# A nanobody against a winged helix-turn-helix domain: notes from the bench of a model

The target is a winged helix-turn-helix domain-containing protein from Pseudonocardiaceae, and the binder is a nanobody. Residues are numbered sequentially along each chain as shown.

Target sequence: MTHTVRVHDRPVPLTRKEFELLTLLACHPGDVVGRRQILRQVWDDDDLTRSRTIDTHVNSLRRKLGSSDWVVTVRGVGFRLAEI

Starting binder, the first parent: QVQLQESGGGLVQAGGSLRLSCAASGSIFRIISMGWYRQAPGKEREFVATIIRSGLIIYADSVKGRFTISRDNAKNTVYLQMNSLKPEDTAVYYCAVAARSPSDSGRAKRYWGQGTQVTVSS

Every structure here is predicted, and every change in binding is a computer model's judgement of such a structure, not a measurement.

## CDR2 against the strand and helix, with the tip of CDR3

The first mutant carries two mutations: tyrosine in place of Ser54 in CDR2, and aspartate in place of Arg110 in CDR3. In the parent, Ser54 packs against the target's Trp70, its backbone hydrogen-bonds to His8, and its side chain hydrogen-bonds to the backbone of Ile84. The side chain of Arg110 hydrogen-bonds to the backbone of the target's Cys27. The modelled interface deteriorates sharply, and the parent stays. Neither new side chain settles into a reliable position. Aspartate reverses the charge at 110, which probably hurts, but the tyrosine's share is unknown.

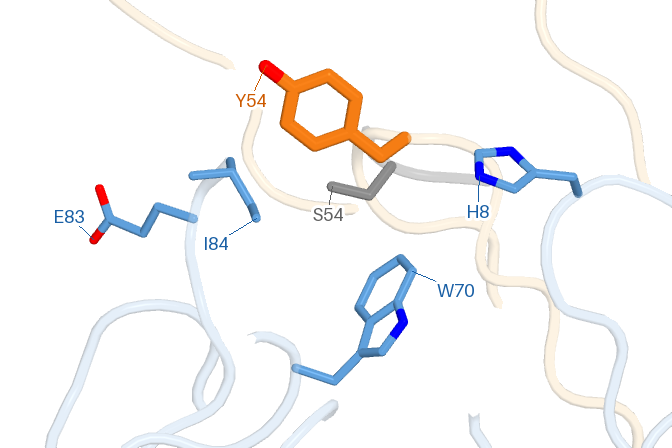
Tyrosine in place of Ser54, near the target's His8, Trp70, Glu83 and Ile84; the old side chain is gray, the new one orange and the target's residues blue. Here and below, any dashes link polar atoms that lie close in one sampled model; a bond that most other predictions lack is treated as absent in the text.

The next mutant changes two CDR2 neighbours: tyrosine in place of Gly55 and phenylalanine in place of Leu56. Gly55 pairs backbone to backbone with the target's His8, while Leu56 sits against Val5, Leu22 and Trp70. With both mutations the modelled interface deteriorates, so the parent is kept. The model cannot place either aromatic ring with confidence. Both residues are larger than those they replace, and crowding is a plausible cause.

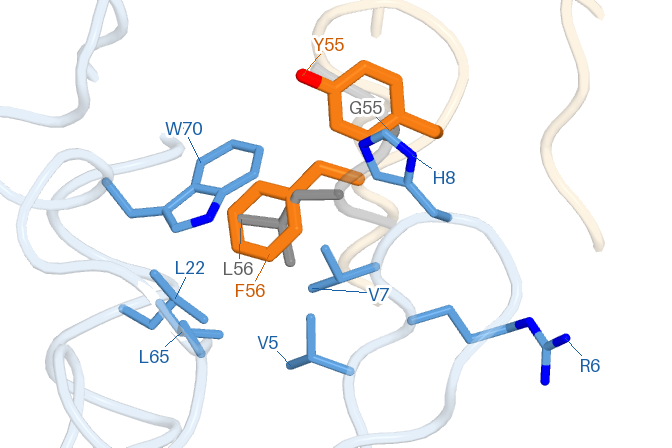
Tyrosine in place of Gly55 and phenylalanine in place of Leu56, with target residues including Val5, His8, Leu22 and Trp70.

Two more CDR2 residues change together: histidine in place of Ile52, and asparagine in place of Ile58. Ile52 packs on the target's Leu81. Ile58 lies against Val5, Phe19 and Leu22, a greasy patch formed by a strand and a helix. This pair makes the modelled interface much worse, and the parent remains. Neither replacement has a dependable predicted position. Polar side chains are a poor match for such apolar surroundings, though the pair does not show which mutation costs more.

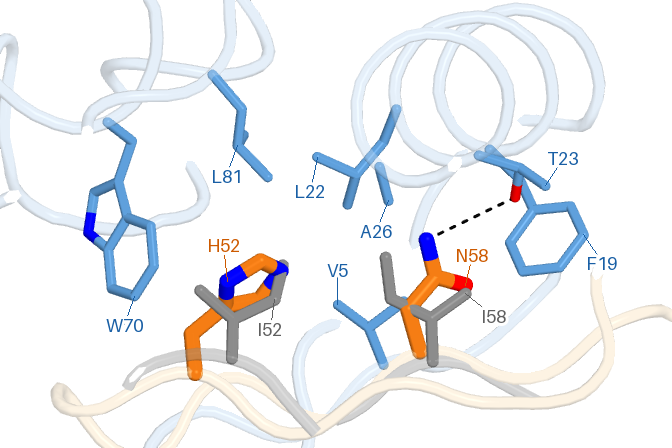
Histidine in place of Ile52 and asparagine in place of Ile58, with target residues including Val5, Phe19, Leu22 and Leu81.

## CDR1, the edge of CDR2 and the CDR3 contact with Pro29

Here lysine stands in place of Ser33 in CDR1, and glycine in place of Tyr59 at the end of CDR2. Both old residues are peripheral: Ser33 grazes the target's Pro29, and Tyr59 grazes Phe19. Even so, the modelled interface deteriorates, and the parent is retained. The new residues are not placed reliably, and contacts this slight do not explain the loss or divide it between the two.

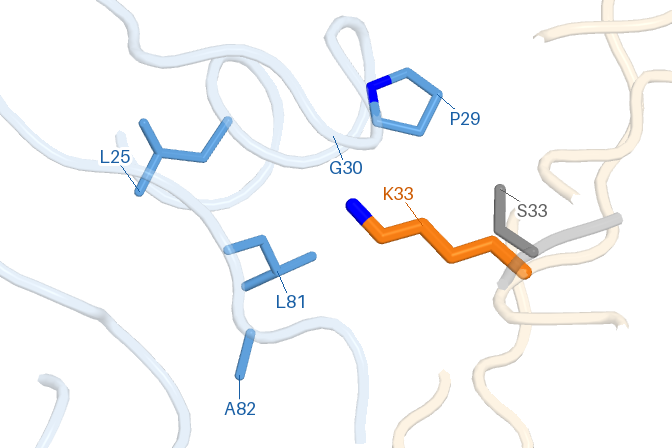
Lysine in place of Ser33, with target residues including Pro29, Gly30 and Leu81.

The next mutant has leucine in place of Ile32 in CDR1 and serine in place of Arg53 in CDR2. Ile32 packs on the target's Glu83; Arg53 lies against Ile84 and hydrogen-bonds through its side chain to that residue's backbone. The modelled interface holds about level, so the parent is unchanged. Leu32 now touches Pro29 as well as Glu83, while Ser53 gives up Ile84 and hydrogen-bonds to the backbone of Glu83 instead. Gains and losses may simply offset each other.

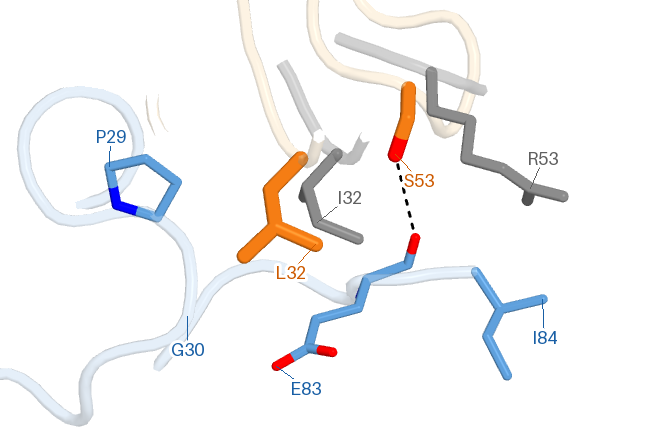
Leucine in place of Ile32 and serine in place of Arg53, near the target's Pro29, Gly30, Glu83 and Ile84.

In CDR3, isoleucine now takes the place of Ala98 and glutamate the place of Arg110. Ala98 packs on the target's Pro29, and Arg110 makes its hydrogen bond to the backbone of Cys27. The result is a severe deterioration of the modelled interface; the parent carries on. Neither new side chain finds a trustworthy position. As with aspartate, glutamate puts a negative charge where a positive one was, a likely part of the problem, but the bulkier isoleucine may contribute too.

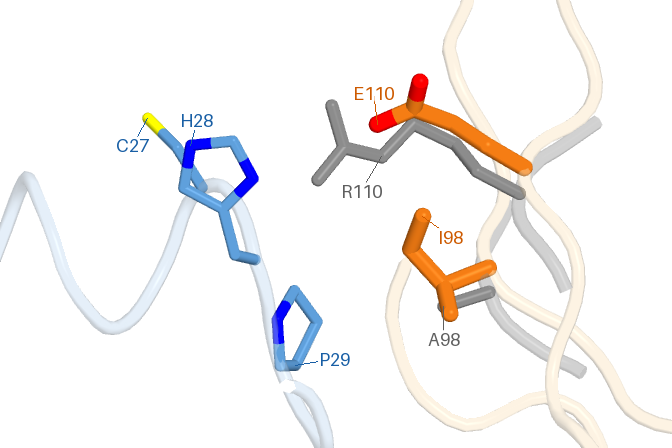
Isoleucine in place of Ala98 and glutamate in place of Arg110, near the target's Cys27, His28 and Pro29.

## Ser54, Ile58 and Arg110, one at a time

A single mutation puts threonine in place of Ser54, the CDR2 residue that packs on the target's Trp70 and hydrogen-bonds to His8 and to the backbone of Ile84. The modelled interface barely shifts, and the parent stays. Thr54 keeps its packing on Trp70, but both hydrogen bonds disappear from the prediction. Threonine is only a little larger than serine and still polar, which may be why it is tolerated; those hydrogen bonds seem to count for little in the model.

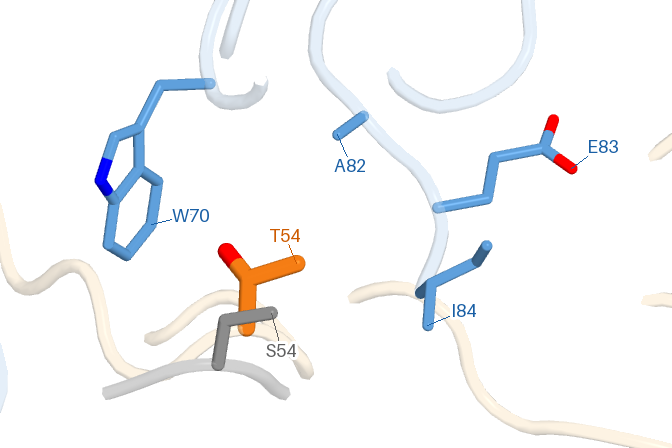
Threonine in place of Ser54, near the target's Trp70, Ala82, Glu83 and Ile84.

Next comes threonine in place of Ile58, again alone. The isoleucine fills the space beside the target's Val5, Phe19 and Leu22. Its replacement leaves the modelled interface far worse, and the mutation is not carried forward. Thr58 has no well-defined predicted position. With nothing else altered, the loss belongs to this position, and the likely reason is a polar group facing an apolar patch.

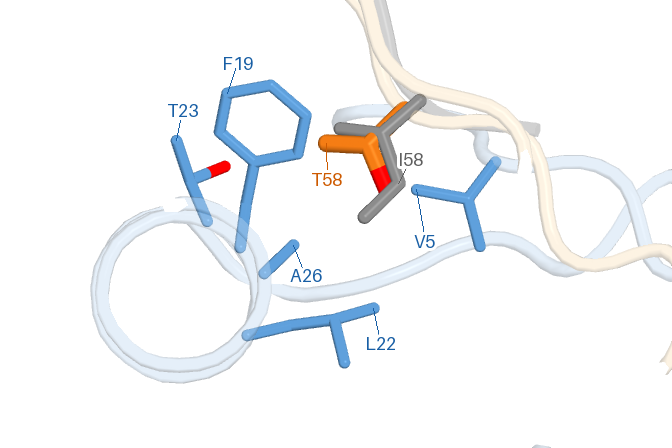
Threonine in place of Ile58, with target residues including Val5, Phe19 and Leu22.

Lysine in place of Arg110 is the only change in the following mutant. The arginine's contact is its side-chain hydrogen bond to the backbone of the target's Cys27. The modelled interface is essentially unaltered, and the parent is kept. Lys110 makes the same hydrogen bond, as might be expected from another long, positively charged side chain.

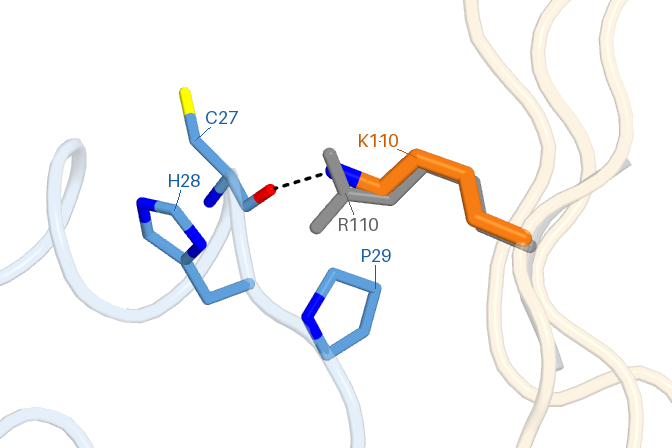
Lysine in place of Arg110, near the target's Cys27, His28 and Pro29.

## From CDR1 along CDR2

Valine in place of Ile32 trims the CDR1 side chain that packs on the target's Glu83. The modelled interface neither gains nor loses appreciably, so the parent stands. Val32 still packs on Glu83, although the salt bridge between the binder's Arg100 and Glu83 drops out of the prediction. The two side chains are similar in character, which may explain the small effect; the missing salt bridge brings no clear penalty.

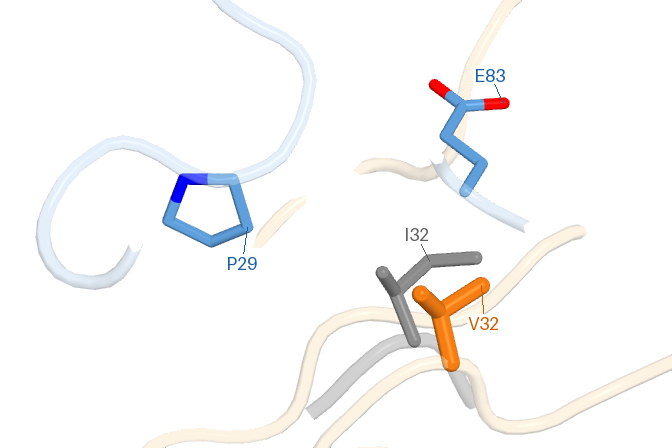
Valine in place of Ile32, near the target's Pro29 and Glu83.

Arginine in place of Tyr59 tests the CDR2 edge by itself, where the tyrosine only brushes the target's Phe19. The modelled interface stays about the same, and the parent is not replaced. Arg59 also just brushes Phe19, while the binder's Asp61 gains packing on His3. A side chain with so little contact probably has little to lose.

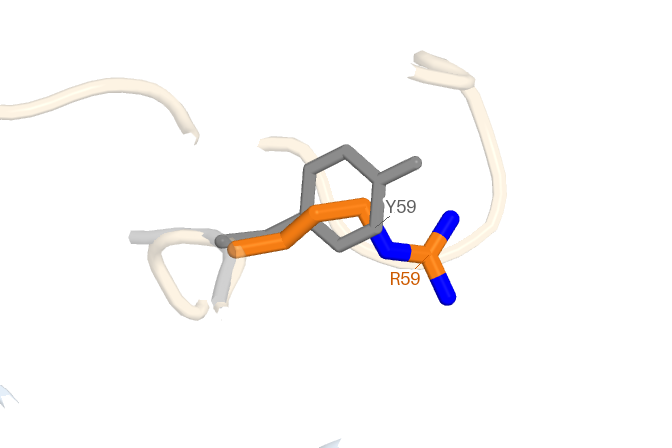
Arginine in place of Tyr59, where no target residue is close enough to be drawn.

A double mutant in CDR2 has tyrosine in place of Arg53 and phenylalanine in place of Gly55. Arg53 packs on the target's Ile84 and hydrogen-bonds to its backbone; Gly55 offers only its backbone pairing with His8. The modelled interface deteriorates, leaving the parent in place. Yet the listed contacts grow: Tyr53 keeps both links to Ile84 and adds Glu83, Phe55 keeps the pairing and adds His8 and Trp70 packing, and Asp61 packs on His3. Against this, Leu56 loses Leu22. Two large aromatic residues so close together may disturb that neighbour, but the contacts do not settle the matter.

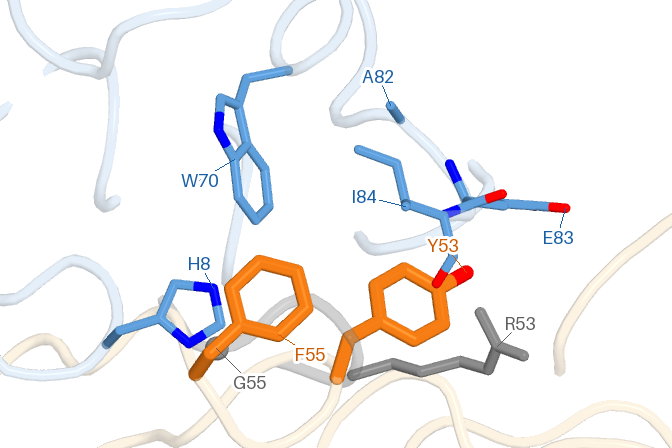
Tyrosine in place of Arg53 and phenylalanine in place of Gly55, with target residues including His8, Trp70, Glu83 and Ile84.

## The His8 and Trp70 edge, then Pro29 and Glu83

Valine in place of Gly55 is a lone mutation at the residue whose backbone pairs with the target's His8. The modelled interface improves, and this mutant becomes the new parent. Val55 retains the backbone pairing and adds packing on His8 and Trp70. A compact apolar side chain probably gains contact here without the bulk of an aromatic ring.

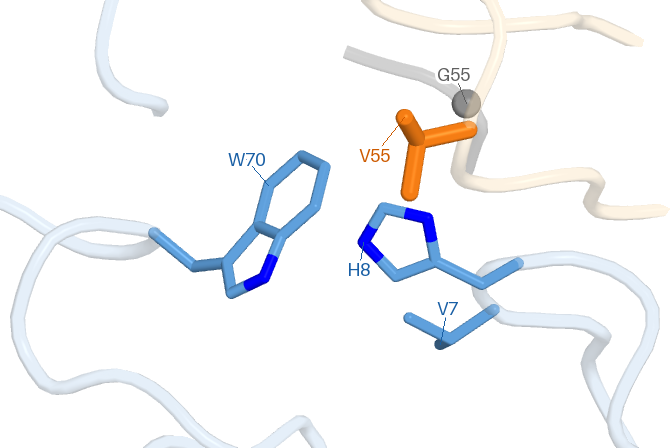
Valine in place of Gly55, near the target's Val7, His8 and Trp70.

On that parent, leucine goes in place of Ile32 in CDR1 and valine in place of Ala108 in CDR3. Ile32 packs on the target's Glu83, which Ala108 only skims. The modelled interface improves again, and both mutations pass into the parent. Leu32 touches Pro29 and Glu83; Val108 packs on Gly30 and Glu83. The added apolar contact is a reasonable explanation, but the two mutations cannot be credited separately.

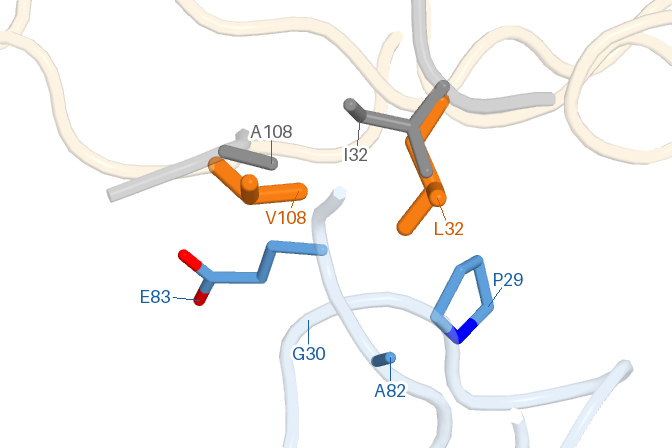
Leucine in place of Ile32 and valine in place of Ala108, near the target's Pro29, Gly30, Ala82 and Glu83.

Serine in place of Ala98 alters the small CDR3 residue that packs on the target's Pro29. The modelled interface deteriorates, and the parent is retained. Ser98 still packs on Pro29, so the listed contacts do not account for the loss; a polar hydroxyl against an apolar proline may be unfavourable.

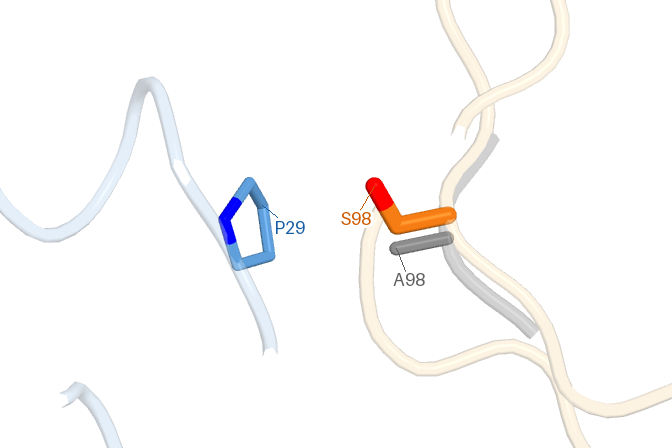
Serine in place of Ala98, near the target's Pro29.

Glutamate in place of Ile57 and valine in place of Ile58 change adjacent CDR2 residues. Ile57 pairs backbone to backbone with the target's Arg6, and Ile58 packs on Val5, Phe19 and Leu22. The modelled interface deteriorates heavily, and the parent stays. Glu57 keeps the pairing and packs on Arg6, but lies near the like-charged Asp9. Val58 retains only Leu22, and Lys64 shifts its hydrogen bond from the backbone of Thr4 to that of Thr2. Charge repulsion and lost apolar packing may both contribute, in unknown proportion.

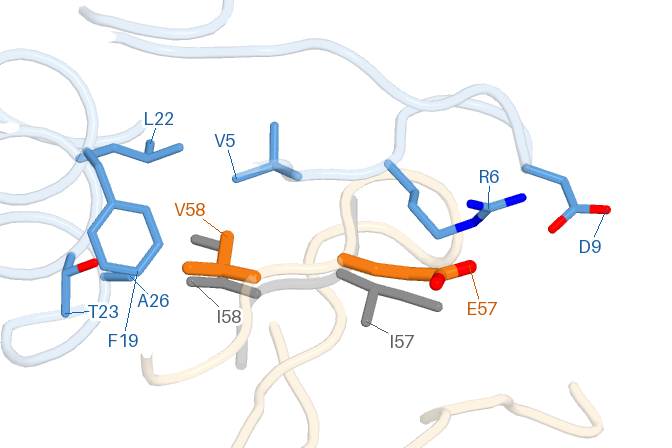
Glutamate in place of Ile57 and valine in place of Ile58, with target residues including Val5, Arg6, Asp9, Phe19 and Leu22.

## The complete interface

The overall best is therefore the parent carrying Val55, Leu32 and Val108. Its modelled interface is far better than the starting design's, though the predicted structure earns only moderate confidence.

Best design: QVQLQESGGGLVQAGGSLRLSCAASGSIFRILSMGWYRQAPGKEREFVATIIRSVLIIYADSVKGRFTISRDNAKNTVYLQMNSLKPEDTAVYYCAVAARSPSDSGRVKRYWGQGTQVTVSS

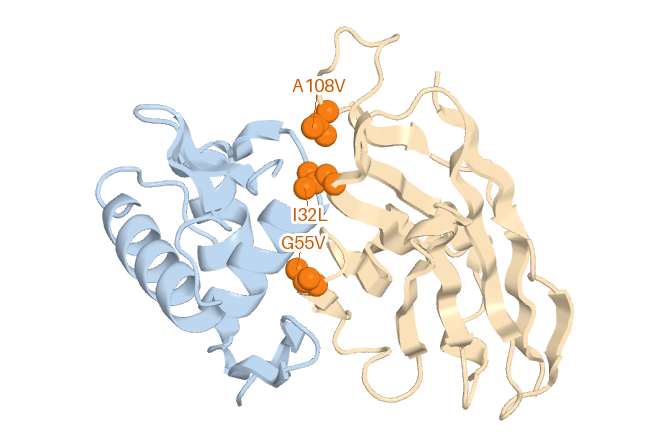
The whole final complex, with the target pale blue, the binder pale orange and the side chains that differ from the start shown as orange spheres.

## What this target wants from a binder

The predictions favor an apolar CDR2 core. Position 58 is the clearest case: isoleucine suits Val5, Phe19 and Leu22, and threonine alone is very costly. Asparagine and valine there also appear in much weaker mutants, each alongside another mutation. Leu56 and Ile52 share this apolar setting, but were changed only in pairs.

At 55, the predictions favor valine, which packs on His8 and Trp70; the tyrosine and phenylalanine mutants fare worse, each with a second change. Near Pro29, Gly30 and Glu83, leucine at 32 with valine at 108 is favored as a pair, while 98 is best left as alanine rather than serine.

Position 110 appears to need a long, positively charged side chain beside Cys27. Arginine and lysine serve about equally, whereas both mutants with an acid there do badly, though never with that change alone. Glutamate at 57, near Asp9, also looks risky. Positions 54 and 59 seem more forgiving, accepting threonine and arginine respectively.